Fitting a nanobody to an acylphosphatase

How do you cover a greasy patch of protein when charged groups lie right beside it? That is the problem posed by this site on an acylphosphatase from Methanomicrobiales. Its methionines and aromatic rings favor burial, while its aspartates and glutamates need water or a polar partner.

Here is the target: MAIKRSRVIAEGRVQGVGYRMFVRDLAAMYHLNGWVKNCTDGTVEVVIEGEEESVNEMIEAMYARDSYVIRVDRLITKKETPIGDTGFEIRR

And here is our starting nanobody: EVQLVESGGGLVQAGGSLRLSCAASGFPASSYPMGWYRQAPGKQRVVVASIGSGGRTNYANSVKGRFTISRDNAKNTVYLQMNSLKPEDTAVYYCARPRFTEGLYESSWGQGTQVTVSS

The predicted pose of the binder on its target:
């Protein structure tokens, strides 16, 4: 069972539309740890850590395709070395 | 309209089994991750099992080896098979997926189905 950590930047209409709560609840469903925050440039930054296939599935779900208000134009992903995060939080 | 309807709860002796059903309507159950959550009196609601759109399953440690989540796409229904039940499994069980109302994300829960395990 491989542990993966991914940093994901969501671009689009992703702030002020409930996206961080959506991401938090996805992480709970996939048993992933990490955090989510709004960035000053209008993007949302997400870090998720846990079982590799769960990380991959959560990233696909982060497109929020059945919302007409959330619009994710792009998810930019970067793999990072796992650090043993626990829990999942909405930051600042 | 998106609806999730839980059924199959009841009273059972420790060591027994139950199968919960979650009938989905208004969306294909295979299109989004689906989960079973439970909430015991005075406790927070927690996820116990989930099934992703690709069929991968995840379980809380407290139920691994005893509970099995599955999905029947033809019936648009998600199941939770609960075996070797213990009194600590007593809770209201909820089926859930991420939900959007008027395009905004909303954490909403249905009525749930009560599972009571007697010793």
């Amino acid at each position: 069972m491989a542990i993966k950590r991914s940093r994901v930047i969501a671009e689009g209409r992703v702030q002020g539309v409930g996206y961080r709560m959506f991401v938090r609840d996805l992480a709970a469903m996939y048993h992933l740890n990490g955090w989510v925050k709004n960035c000053t440039d209008g993007t949302v930054e997400v870090v998720i850590e846990g079982e590799e296939e769960s990380v991959n599935e959560m990233i696909e779900a982060m497109y929020a395709r059945d919302s007409y208000v959330i619009r994710v134009d792009r998810l930019i992903t970067k793999k990072e070395t796992p650090i043993g995060d626990t829990g999942f939080e909405i930051r600042r | 309209e998106v609806q999730l309807v839980e059924s199959g709860g009841g009273l059972v002796q420790a060591g027994g089994s139950l199968r919960l059903s979650c009938a989905a309507s208004g969306f294909p159950a295979s299109s989004y991750p689906m989960g079973w959550y439970r909430q015991a009196p005075g406790k927070q609601r927690v996820v116990v099992a989930s099934i992703g759109s690709g069929g991968r399953t995840n379980y809380a440690n407290s139920v691994k080896g005893r509970f099995t989540i599955s999905r029947d796409n033809a019936k648009n229904t998600v199941y939770l098979q609960m075996n070797s039940l213990k009194p600590e499994d007593t809770a209201v069980y909820y089926c859930a997926r991420p939900r959007f109302t008027e395009g905004l994300y909303e954490s909403s829960w249905g009525q749930g189905t009560q599972v009571t395990v007697s010793s």

Every structure and binding outcome we discuss comes from a prediction model, not from measurement. Numbering runs sequentially along each chain, and residues belong to the nanobody unless I assign them to the target. Each trial mutates the best design so far, the incumbent, and only improvements are carried forward.

1. We begin with Ser107Arg in CDR3, and the predicted effect is neutral. A hydrogen bond to target Asp25 becomes a salt bridge, but the arginine also sits near target Arg24. Attraction and repulsion may cancel.

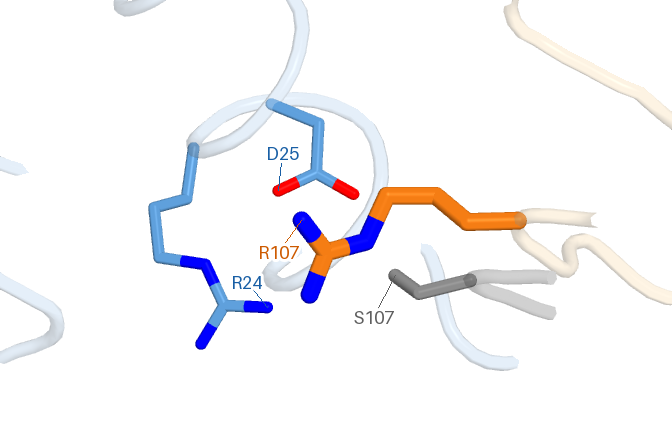
Ser107Arg beside target Arg24 and Asp25, with the old side chain gray, the new one orange and target residues blue. Only one of the repeated predictions is pictured each time, with dashes for its possible hydrogen bonds; only those that persist from model to model count as bonds in the text.

2. Next come Arg97Lys, Pro98Trp and Tyr105Val, all in CDR3. The result is a far poorer predicted binder, with no reliable pose. In the incumbent, Arg97 only grazes the target, but Pro98 rests on target Phe22 and Met29, while Tyr105 covers target Met21 and Phe22 and hydrogen-bonds to Asp25. Crowding one contact while shrinking the other could explain the loss.

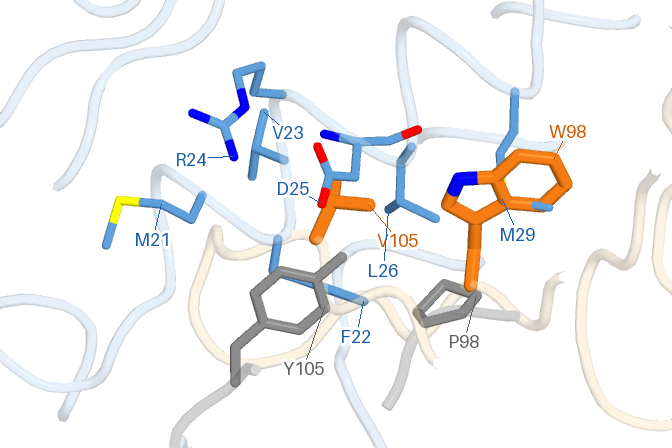
Tyr105Val and Pro98Trp overlaid on the earlier pose, near target Met21, Phe22, Asp25 and Met29.

3. In CDR2, Gly54Ser and Arg56Tyr give a better predicted binder. Arg56 gives up salt bridges to target Glu51 and Glu57, but the tyrosine hydrogen-bonds to Glu51 and lies against target Glu53, Ser54 and Glu57. The nanobody's new serine also bonds to that Glu57. Apparently neutral donors can serve this acidic patch well, and both mutations stay.

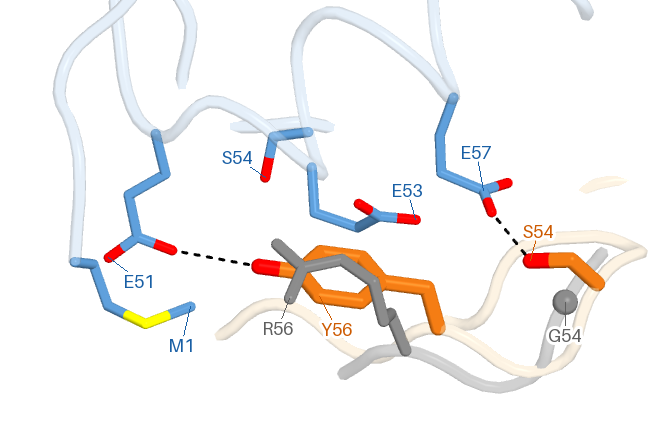
Arg56Tyr and Gly54Ser with target Glu51, Glu53, Ser54 and Glu57.

4. With Ser54Gly, Tyr56Asn and Gly103Tyr, the predicted effect is negative. The smaller CDR2 residues lose their bonds to target Glu57 and Glu51. In CDR3, backbone bonds to target Ser67 and Tyr68 disappear too, so either loop could be responsible.

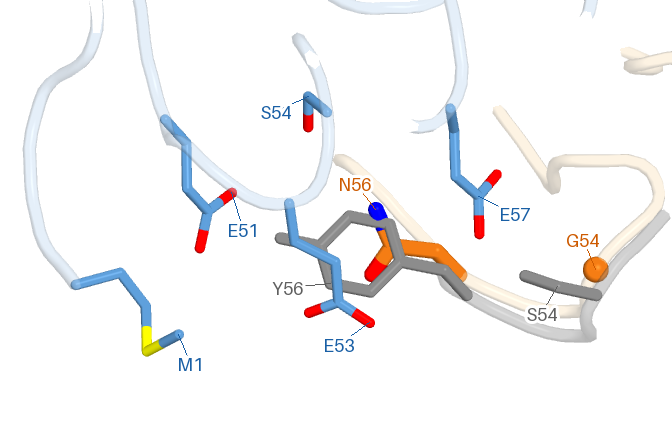
Tyr56Asn and Ser54Gly with target Glu51, Glu53, Ser54 and Glu57.

5. Now take Ser50Trp in CDR2 with Pro98Tyr in CDR3. The predicted effect is strongly negative, and the complex cannot be placed with confidence. Both original residues touch target Met29, and the serine hydrogen-bonds to its backbone. There is probably too little room here for large rings.

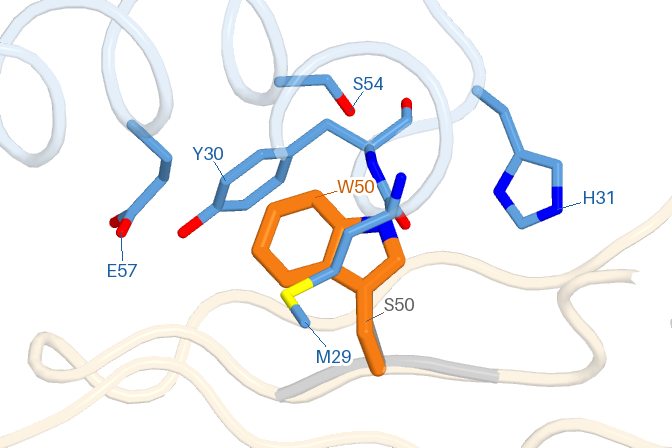
Ser50Trp overlaid on the earlier pose, near target Met29, Tyr30 and His31.

6. Leu104Gly removes a CDR3 side chain, and the predicted effect is positive. Packing against target Val69 goes, as do neighboring backbone bonds to target Ser67 and Tyr68. In exchange, Tyr105 bonds backbone to backbone with target Val17, Phe100 reaches target Ala64, and Pro33 meets target Leu26. Glycine's flexibility may let the loop settle more comfortably. This becomes the incumbent.

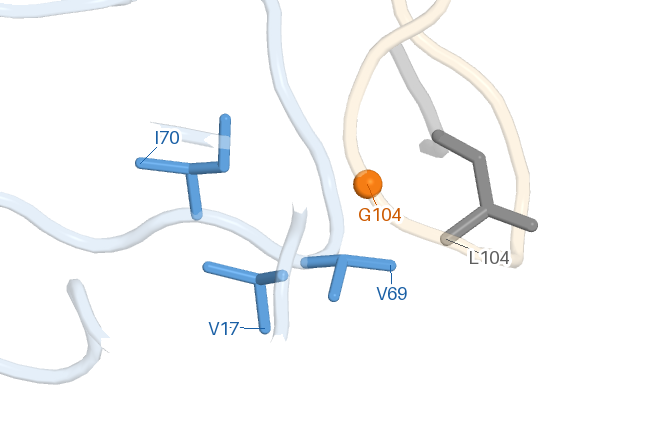
Leu104Gly with target Val17, Val69 and Ile70.

7. Pairing Pro98Tyr with Glu102Tyr yields a much poorer predicted binder, without a dependable pose. Glu102 hardly engages the target, whereas Pro98 sits against target Phe22. Suspicion again falls on a large ring at 98, though that change is not tested alone.

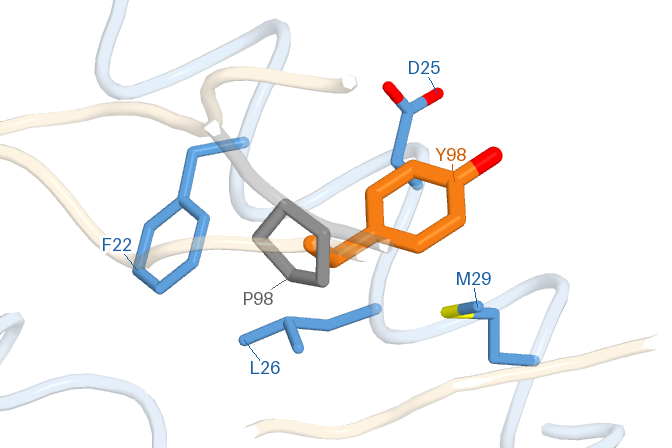
Pro98Tyr overlaid on the earlier pose, near target Phe22, Asp25, Leu26 and Met29.

8. For Ser54Asn with Gly103Glu, the predicted effect is negative. Asparagine keeps the hydrogen bond to target Glu57, and position 103 only brushes the target before and after. These contacts do not explain the decline.

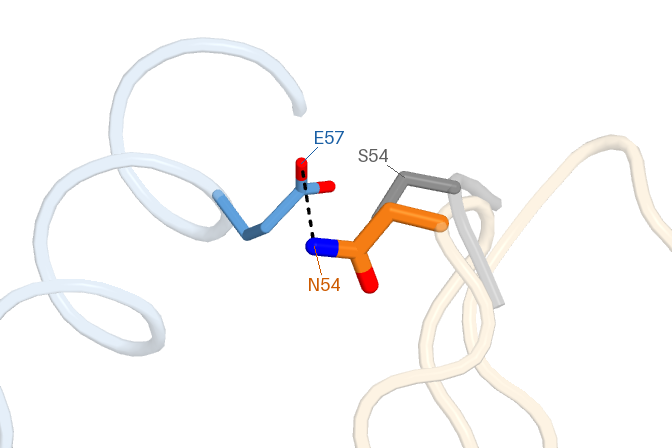
Ser54Asn beside target Glu57.

9. Gly35Arg, in CDR1, makes a far poorer predicted binder on its own. The glycine lies just within reach of target Met29, and with arginine no credible pose emerges. A long, charged side chain probably cannot fit beside that methionine.

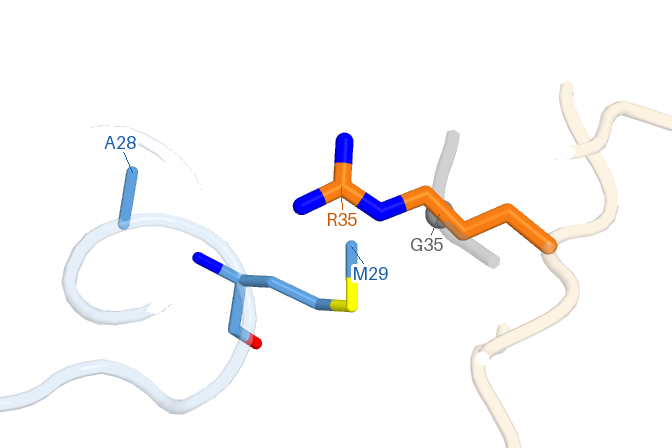
Gly35Arg with target Ala28 and Met29.

10. Back in CDR3, the predicted effect of Gly104Thr is negative. Glycine's light contacts give way to no steady contact, and the bond from Tyr105 to the backbone of target Val17 is lost. Both leucine and threonine trail glycine, suggesting that backbone freedom matters more here than a side chain.

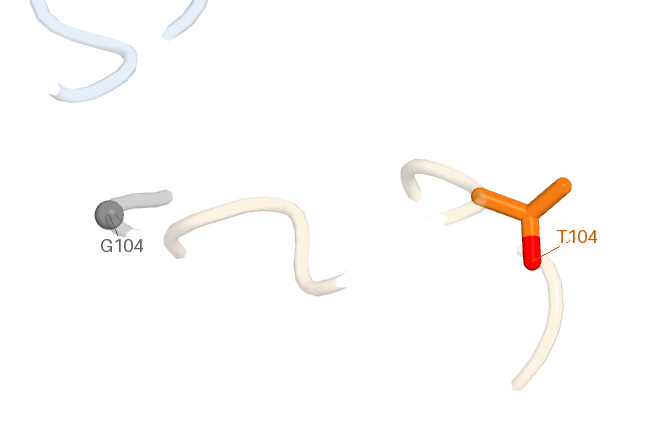
Gly104Thr, with the earlier binder overlaid on the new pose.

11. Ser31Pro, Ser54Lys and Glu102Met, one in each CDR, leave predicted binding about level. Proline packs against target Asp66, lysine loses the hydrogen bond to target Glu57, and position 102 still only skims target Val69. Either the changes offset each other or each matters little. The incumbent stands.

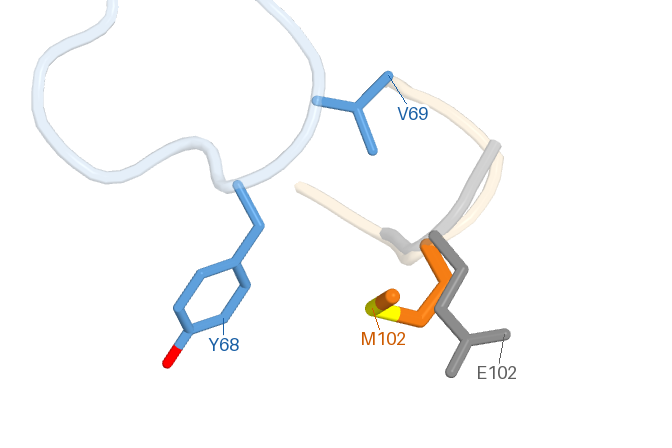
Glu102Met near target Tyr68 and Val69.

12. What about Asn58Leu in CDR2? It is a poorer predicted binder. Asparagine lies against target Tyr30 and hydrogen-bonds to target Ser54, whereas leucine meets target Leu26 and Ala61 in a different binding pose. The new hydrophobic contacts seem not to repay that shift.

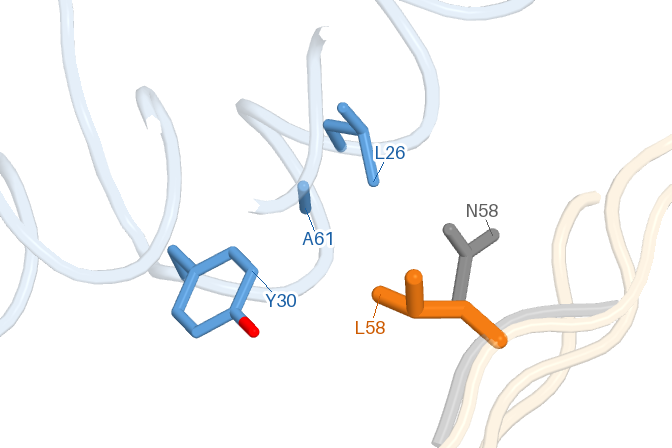
Asn58Leu with target Leu26, Tyr30 and Ala61, the earlier binder overlaid on the new pose.

13. Combine Ser50Phe, Gly52His and Thr101Phe, and the predicted effect is sharply negative, leaving the pose uncertain. Gly52 and Thr101 make only glancing contacts in the incumbent. Ser50 is the likelier trouble spot, since phenylalanine adds bulk and has no hydroxyl to offer the backbone of target Met29.

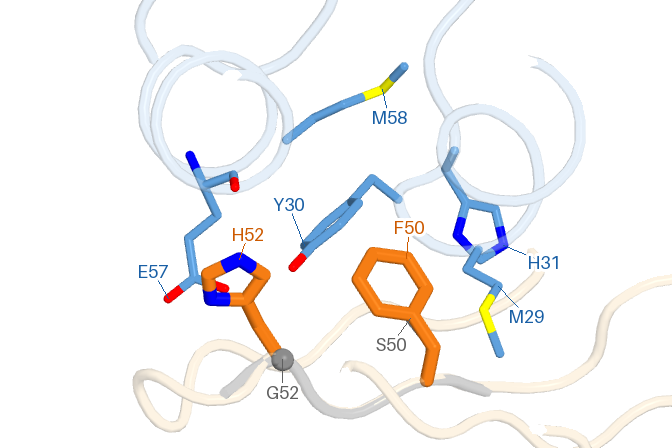
Ser50Phe and Gly52His overlaid on the earlier pose, near target Met29, Tyr30 and Glu57.

14. Glu102Asp shortens a CDR3 side chain, with essentially no predicted effect. A faint contact with target Val69 gives way to a hydrogen bond with target Tyr68. An exposed bond may gain little over bonding to water, and we keep glutamate.

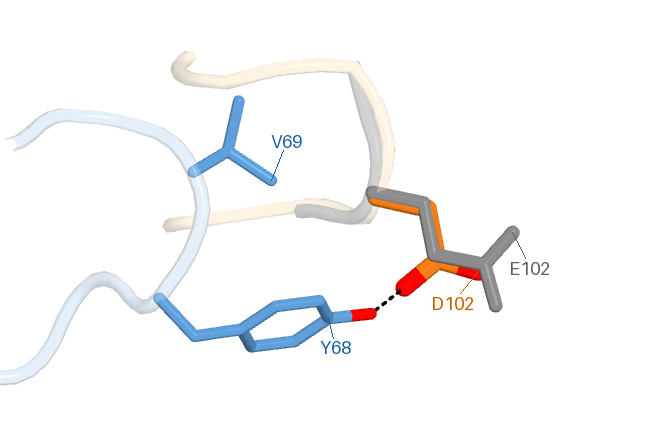
Glu102Asp near target Tyr68 and Val69.

15. Ser50Gln with Ser54His is a much poorer predicted binder, lacking a trustworthy pose. The two serines hydrogen-bond to the target's Met29 backbone and Glu57, respectively. Because position 54 accepts lysine in trial 11, the likelier reading is that position 50 resists larger residues, even polar ones.

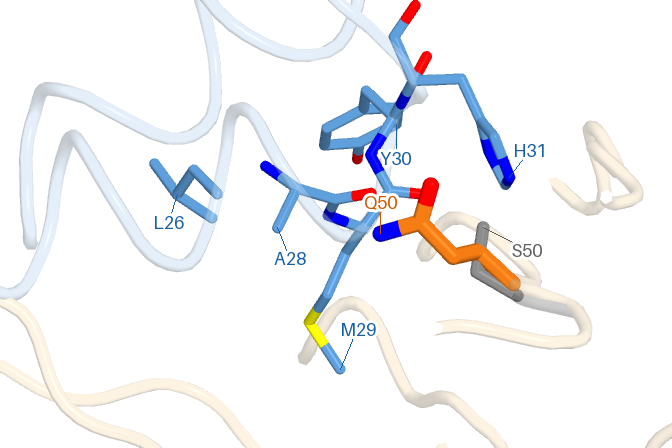
Ser50Gln overlaid on the earlier pose, near target Ala28, Met29, Tyr30 and His31.

16. Now consider Pro33Ile in CDR1 and Asn58Pro in CDR2. The predicted effect is strongly positive. Isoleucine keeps contact with target Met29 and Tyr30, while Pro58 gives up asparagine's hydrogen bond and packs against target Tyr30 and His31. Tyr56 loses its bond to target Glu51 but reaches target Tyr30 and the backbone of target Ser54. Closer nonpolar packing around that Tyr30 may explain the gain, though we cannot divide the credit. Both mutations join the incumbent.

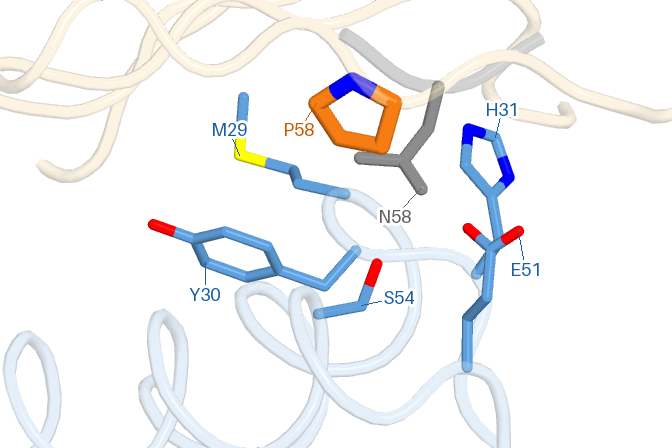
Asn58Pro with target Met29, Tyr30, His31, Glu51 and Ser54.

17. Together, Gly52Ser, Gly103Arg and Ser107Val produce a better predicted binder, and all are kept. Ser52 adds a hydrogen bond to target Glu57 where glycine has no steady contact. Arg103 merely grazes target Val17, Val107 loses the bond to target Asp25, and Tyr105 loses its backbone bond to target Val17. The new CDR2 bond is a plausible source of the gain, but it is not isolated.

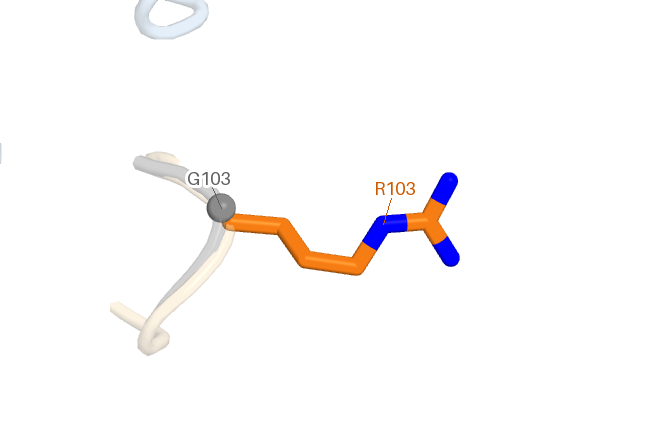
Gly103Arg in the nanobody's CDR3.

That gives us the best design overall, a far better predicted binder than the start: EVQLVESGGGLVQAGGSLRLSCAASGFPASSYIMGWYRQAPGKQRVVVASISSSGYTPYANSVKGRFTISRDNAKNTVYLQMNSLKPEDTAVYYCARPRFTERGYEVSWGQGTQVTVSS

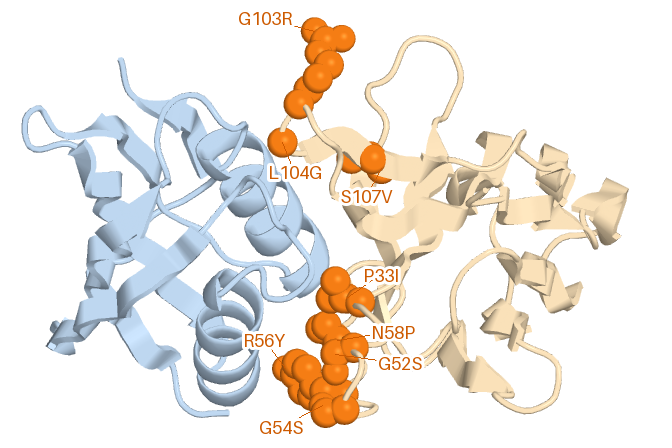
The whole final complex, with the target pale blue, the binder pale orange and side chains that differ from the start as orange spheres.

So what does this target want? The predictions favor close, mostly nonpolar packing around its Met29, Tyr30 and His31, supplied by Ile33, Pro58 and the framework's Tyr37 and Val47, with a small Ser50 bonding to the target backbone. Around target Phe22, they favor compact Pro98 alongside aromatic Phe100 and Tyr105, the tyrosine also bonding to target Asp25. At target Glu51 and Glu57, they favor the neutral hydroxyls of Ser52, Ser54 and Tyr56.

They also favor glycine at 104, and they disfavor arginine at 35, leucine at 58 and, judging from combined mutations, bulk at 50 or 98. An extra salt bridge at 107 or hydrogen bond at 102 brings no clear predicted gain, so attend first to the fit around the target's hydrophobic residues.